# Nanobody variants against an Actinidia DRBM domain-containing protein

The target is a DRBM domain-containing protein from Actinidia.

Target sequence: MASSKSRLYEICAAKHWHPPSFECCEDGPSHKKLYAFKVTIEVQLEGSTTILECHGAPKSKKKMAEQHATEGALWSVSAGSNYVG

Starting nanobody, numbered sequentially along the chain: ELQLVESGGGLVQAGGSLTVSCAASGRTFSIIIMGWSRQAPGKERELVAGIRRPGPTVYADSVKGRFTISRDNAKNTLYLQMNSLKPEDTAMYYCAAVLLLGGTTTGRSVYMYWGQGTQVTVSG

All structures and binding outcomes here are computed predictions, not measurements.

## The binder surface facing target Trp75 and Tyr83

Is Gly35Trp with Arg52Trp a predicted upgrade over the starting nanobody?

No, it's a downgrade, so the start remains the parent sequence, the best design so far and the basis of the next mutant. In the parent, Gly35 in CDR1 grazes target Trp75, and Arg52 in CDR2 rests against target Tyr83. The mutant cannot be placed reliably on the target. Two bulky rings may crowd this surface, but neither swap can be blamed alone.

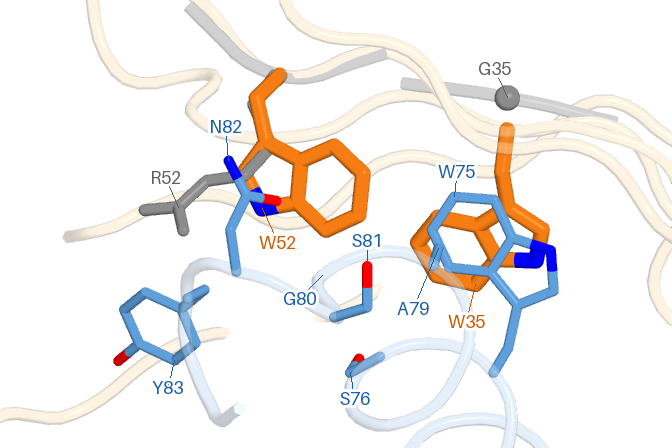
Gly35Trp and Arg52Trp are laid onto the parent's pose near target Trp75 and Tyr83, with old side chains gray, new ones orange and target residues blue. Only one of the repeated predictions is pictured each time, with dashes for its possible hydrogen bonds; the discussion ignores those that don't recur across predictions.

Does Met34Glu with Arg52Asn weaken predicted binding?

Yes, it does. Met34 in CDR1, at the edge of target Trp75, becomes charged, while the binder side chain lying against target Tyr83 becomes shorter. Either change could be costly, and no dependable model of the complex emerges to distinguish them.

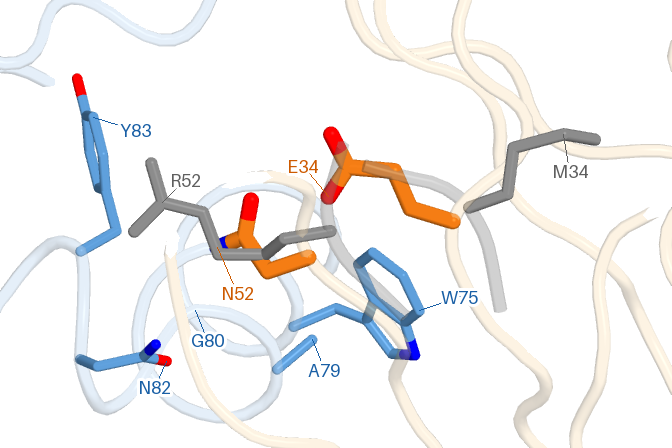
Met34Glu and Arg52Asn are overlaid on the parent's pose beside target Trp75 and Tyr83.

Does Ala96Asp strengthen or weaken the modelled complex?

It weakens it. Ala96, at the base of CDR3, sets its methyl group against target Trp75. The mutant's placement is uncertain, but a likely problem is the cost of pulling a carboxylate out of water to sit against an aromatic ring.

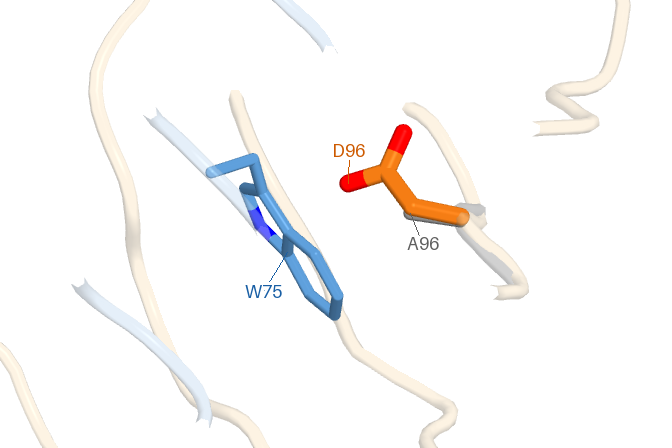
Ala96Asp is shown on the parent's pose with target Trp75.

Does Val98Thr with Met112Ser raise predicted binding?

It doesn't; it lowers it. In the parent's CDR3, Val98 brushes target Trp75 and Ser76, and Met112 covers target Gly72 and Trp75. With both made polar, the binder shifts. Thr98 only skims target Tyr83, and binder Ile33 and Leu47 lose contacts on the target helix.

Ser112 now makes backbone hydrogen bonds with target Glu53 and His55, the partners of binder Val110 in the parent. This suggests that CDR3 slides along the target strand when its nonpolar hold on the helix loosens.

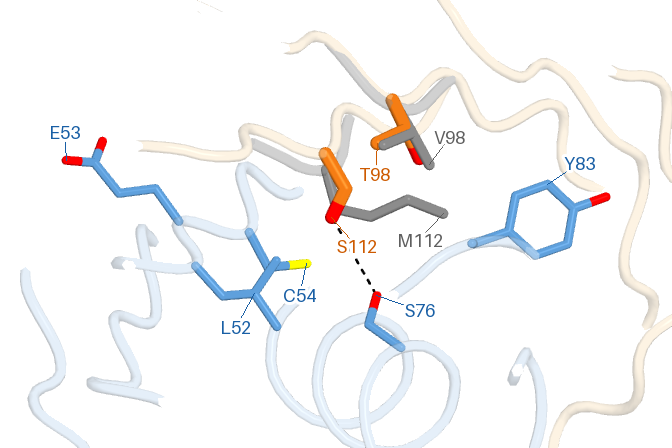
Val98Thr and Met112Ser appear near target Glu53, Cys54 and Tyr83, with the parent laid onto the new pose.

Is Arg52Met with Ser109Tyr expected to give the target a stronger partner?

No, a weaker one. Methionine removes the binder's positive charge beside target Tyr83, and tyrosine adds bulk where Ser109 in CDR3 lightly meets target Glu53 and His55. No trustworthy pose shows which matters. Every mutant that replaces Arg52 fares worse, but each also carries a second swap.

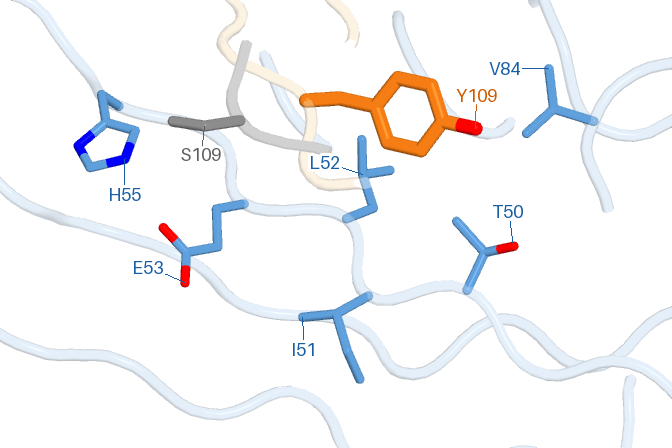
Ser109Tyr is shown with target residues including Glu53 and His55.

Is Ile33Leu predicted to enhance affinity, reduce it or leave it alone?

It reduces it. Ile33 in CDR1 leans on target Trp75, whereas Leu33 meets target Tyr83 in a shifted pose. New contacts form, including binder Tyr94 with target His68, but binder Leu47 leaves target Ser78 and Ala79, and binder Met112 leaves target Gly72. Leucine and isoleucine are alike in size and hydrophobicity, so the position of the branch probably matters.

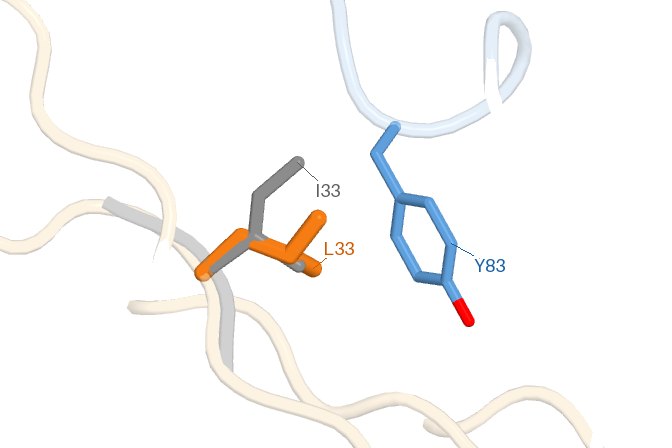
Ile33Leu appears beside target Tyr83, with the parent laid onto the new pose.

Is Met34Lys a predicted upgrade over the parent sequence?

No, it's a downgrade. Met34 has only marginal contact with target Trp75, and the mutant has no reliable pose. This position usually points into a nanobody's core, so a charge of either sign may disturb the fold, which would also fit the Met34Glu mutant.

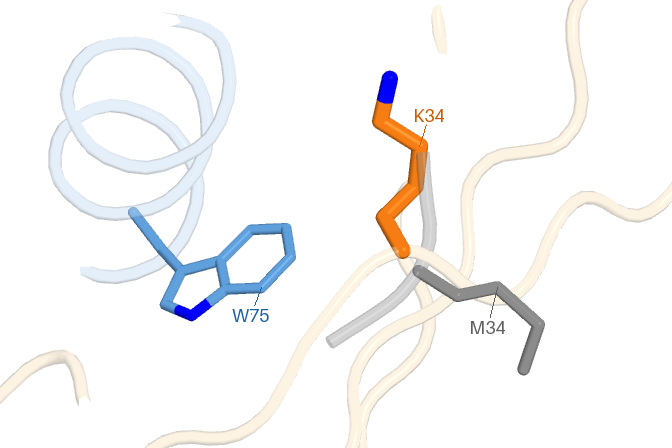
Met34Lys is overlaid on the parent's pose near target Trp75.

## CDR3 between the target's strand and helix

Does Gly107Pro weaken computed binding?

Yes, it does. Gly107 lies close to target Thr50 and Ile51, between binder residues that hydrogen-bond to the strand's backbone. Proline restricts the backbone and may distort that pairing, though the mutant's pose is too uncertain to confirm this.

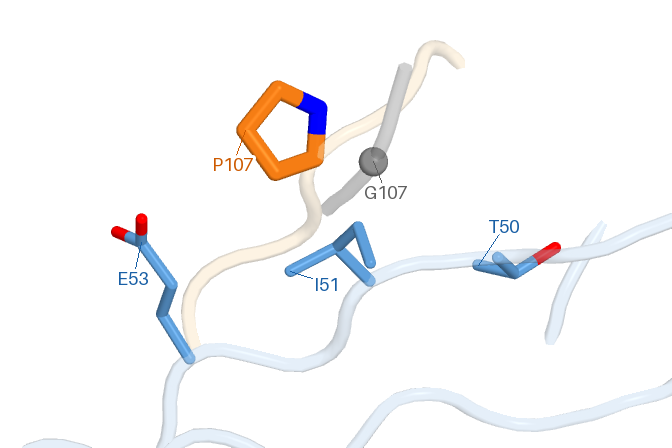
Gly107Pro is shown beside target Thr50, Ile51 and Glu53.

Does Val98Phe strengthen or weaken the predicted complex?

It weakens it. Val98 only just reaches target Trp75 and Ser76, yet enlarging it leaves no convincing bound arrangement. A light contact need not mean there is room for a phenyl ring.

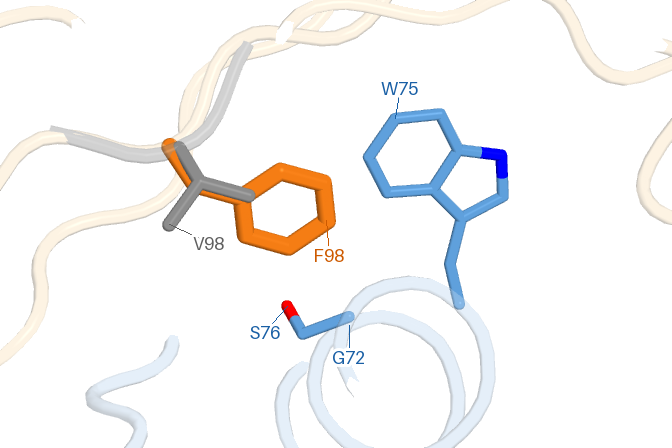
Val98Phe is laid onto the parent's pose near target Gly72, Trp75 and Ser76.

Does Val58Leu with Val98His raise predicted binding?

No, it lowers it. Val58 in CDR2 skirts target Ser78, Ala79 and Ser81, while Val98 sits by target Trp75. Both side chains grow, and the complex cannot be modelled with confidence. A ring at binder position 98 may again fit poorly, although Leu58 could contribute.

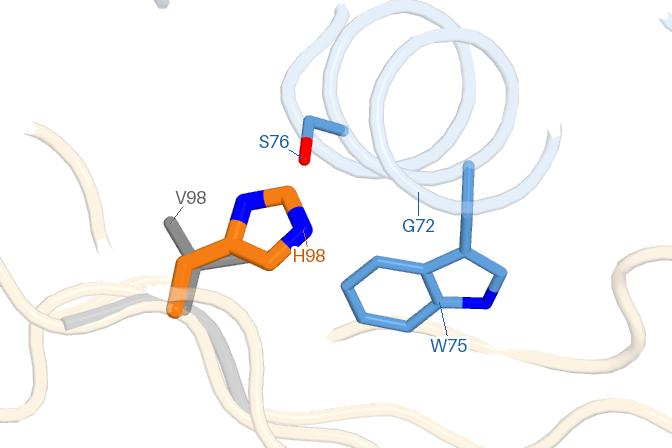
Val98His is laid onto the parent's pose near target Gly72, Trp75 and Ser76.

Is Met112Pro expected to give the target a stronger partner?

Yes, a stronger partner, and this mutant becomes the parent sequence. Met112 lies against target Gly72 and Trp75. Pro112 keeps the Gly72 contact, nestles against target Cys54 and His68, and hydrogen-bonds to that histidine through its backbone. Its compact, rigid ring seems to suit the junction of strand and helix.

The framework adjusts too. Binder Arg45 gains a salt bridge with target Glu71, and binder Leu47 trades target Ser78 and Ala79 for Leu74, while binder Trp114 leaves target Trp75.

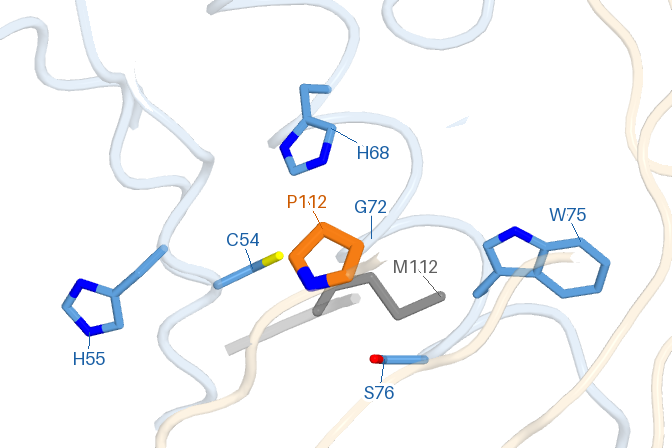
Met112Pro is shown among target Cys54, His68, Gly72 and Trp75.

Is Gly107Thr with Val110Gln affinity-enhancing, affinity-reducing or neutral in the predictions?

It is affinity-reducing. Thr107 makes fuller contact than glycine, reaching target Ile51 and Glu53. Gln110 keeps valine's backbone bonds and its contact with target Leu52, and adds a hydrogen bond to target Ser76, but loses target Cys54. Binder Leu47 also loses target Leu74. A polar amide may be a poor trade in this nonpolar spot, though the paired swaps leave the cause open.

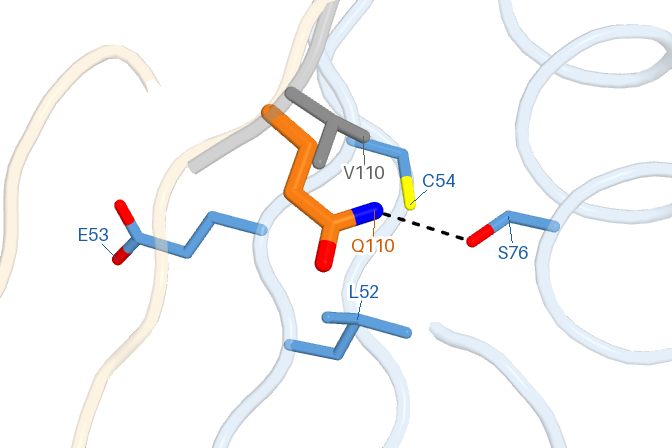
Val110Gln is shown with target Leu52, Glu53, Cys54 and Ser76.

## CDR1 and CDR2 at the end of the target helix

Is Pro56Thr an upgrade for predicted binding?

Yes, it's an upgrade, and it is carried forward. Pro56 in CDR2 hardly reaches target Ala79, whereas Thr56 settles against target Gly80 in the loop after the helix. Binder Ile33 gains contact with target Ala79, and binder Val58 with target Ser78. Releasing proline's constraint may let CDR2 fit more closely.

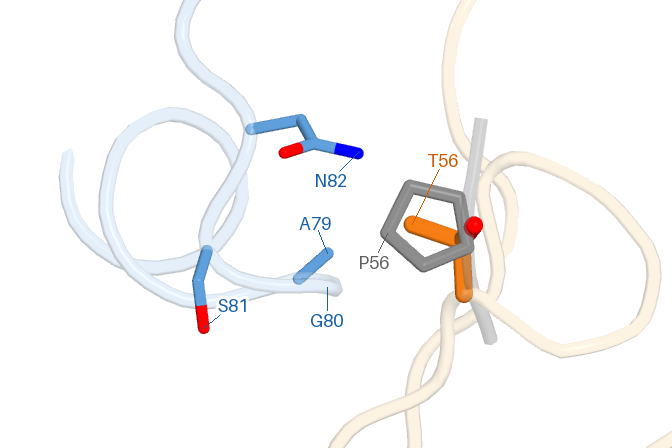
Pro56Thr is shown beside target Ala79, Gly80, Ser81 and Asn82.

Does Thr56His weaken predicted binding?

No, binding looks unaffected, and the parent keeps Thr56. Histidine gives up target Gly80 for a glancing contact with target Asn82, and binder Ile33 loses target Ala79. Those contacts therefore seem dispensable, and the earlier gain may owe more to removing proline than to adding threonine.

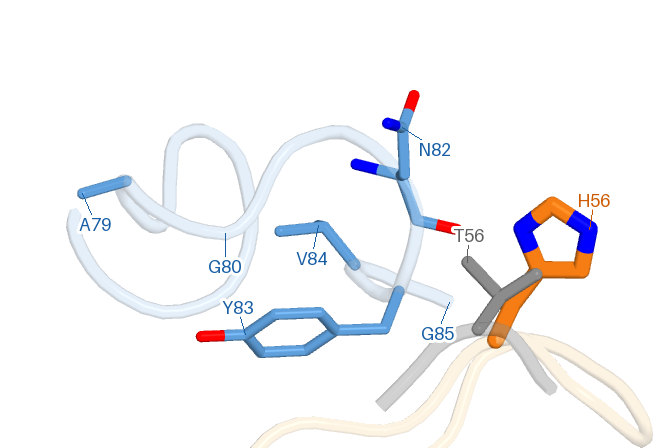
Thr56His is shown near target Ala79, Gly80 and Asn82.

Does Ile33Leu strengthen or weaken the modelled complex now that Pro112 and Thr56 are present?

It weakens it again. Ile33 contacts target Ala79 here, and leucine reaches target Trp75 and Gly80 as well. However, target Glu71 loses its hydrogen bond from binder Ser37, which turns to target Trp75, and its salt bridge with binder Arg45. Extra local contact apparently fails to repay the losses along the framework.

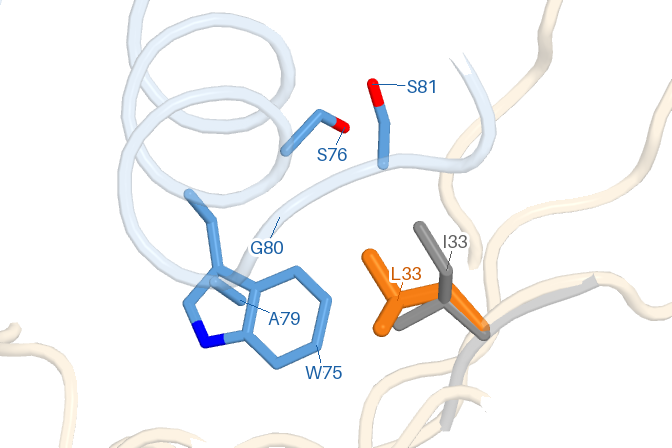
Ile33Leu appears near target Trp75, Ala79 and Gly80, with the parent laid onto the new pose.

Does Gly50Pro with Tyr113His raise computed binding?

It doesn't; it lowers it sharply. Pro50 in CDR2 presses on target Trp75 and Ala79, where glycine only grazes the tryptophan. His113 in CDR3 loses tyrosine's faint contact with target His68. The bond from binder Ser37 to target Glu71 disappears, as do contacts made by binder Thr56 and Val58. Proline may distort the strand leading into CDR2, but its effect is not isolated.

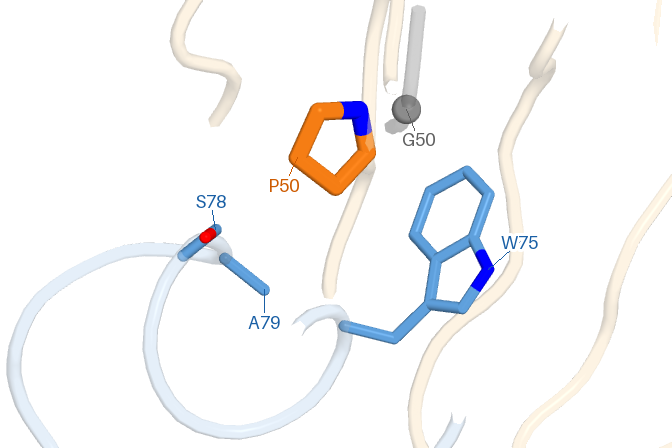
Gly50Pro is shown with target Trp75, Ser78 and Ala79.

Is Ile51His expected to give the target a stronger partner?

No, a far weaker one. Neither residue at this CDR2 position makes lasting contact with the target, so the effect is presumably indirect. Binder Ser37 and Arg45 lose their polar links to target Glu71, and binder Ile33 leaves target Ala79. The isoleucine may support the binding face from inside the nanobody.

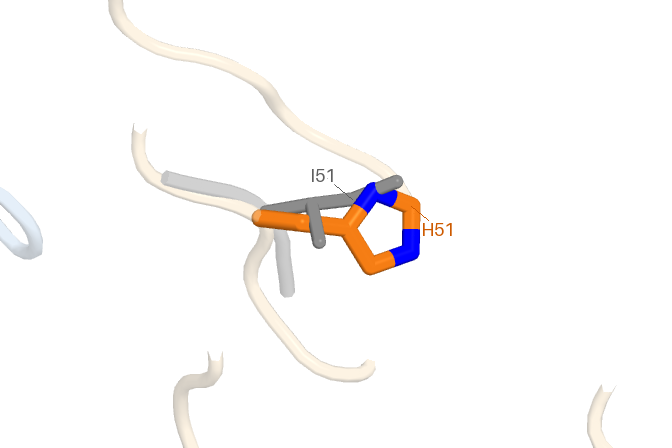
Ile51His is shown with the parent laid onto the new pose and no target residue close enough to draw.

## CDR3 side chains along the target strand

Is Arg108Ile predicted to enhance affinity, reduce it or leave it alone?

It enhances it, and Ile108 joins the parent sequence. Both residues make backbone hydrogen bonds with target Ile51 and Glu53. Arginine's side chain lies against target Tyr83, while isoleucine's meets target Leu52 on the strand itself. A nonpolar, beta-branched residue probably suits both that neighbour and the extended backbone.

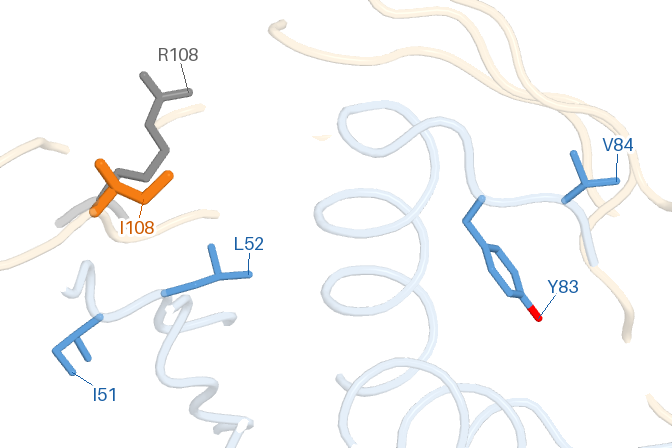
Arg108Ile is shown with target Ile51, Leu52, Tyr83 and Val84.

Is Gly107Arg with Ser109Arg a predicted upgrade over the parent sequence?

Yes, it's an upgrade, and both swaps are kept. Glycine and serine only skim the strand. Arg107 lies along target Ile51 and Glu53 and forms a salt bridge with the glutamate, while Arg109 rests on target Glu53 and His55. Binder Val98, Ile108 and Pro112 gain contacts, while Ile33, Val58 and Tyr111 lose some. Long, positive side chains plausibly suit the acidic Glu53, although neither swap can be credited alone.

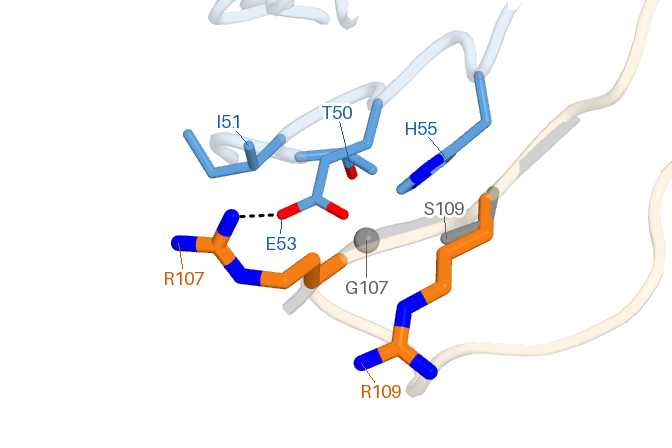
Gly107Arg and Ser109Arg are shown with target Thr50, Ile51, Glu53 and His55.

## The whole interface

The best design overall carries Pro56Thr, Gly107Arg, Arg108Ile, Ser109Arg and Met112Pro. It is predicted to bind far better than the start, and its interface is modelled with confidence.

Final sequence: ELQLVESGGGLVQAGGSLTVSCAASGRTFSIIIMGWSRQAPGKERELVAGIRRPGTTVYADSVKGRFTISRDNAKNTLYLQMNSLKPEDTAMYYCAAVLLLGGTTTRIRVYPYWGQGTQVTVSG

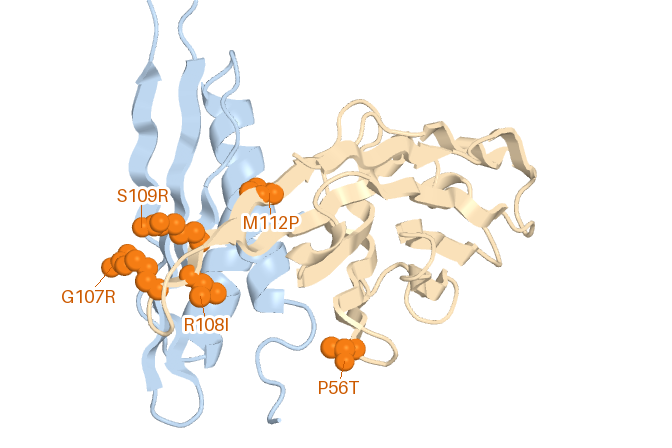
The final complex is shown with the target pale blue, the binder pale orange and side chains that differ from the start as orange spheres.

What does this target want from a binder?

Along the strand, the predictions favor backbone pairing of binder positions 106, 108 and 110 with target Ile51, Glu53 and His55. They favor branched, nonpolar side chains at 108 and 110 beside target Leu52, the arginine pair at 107 and 109 around target Glu53, and proline at 112 where strand meets helix.

Along the helix, they favor surrounding target Trp75 with modest nonpolar side chains: binder Ile33, Leu47, Ala96 and Val98. Target Glu71 takes hydrogen bonds from binder Ser37 and Trp114 and a salt bridge from binder Arg45. At the helix's end, binder Arg52 bonds to the backbone of target Ser76 and Ala79, and threonine or histidine serves about equally at binder position 56.

In the binder, the predictions disfavor charge at 34 or 96, leucine at 33, histidine at 51, a large ring at 98 and proline at 107. Proline at 50, glutamine at 110 and replacement of Arg52 are also suspect, though seen only in paired swaps. Added local contact is a poor guide when it comes at the expense of the links to target Glu71.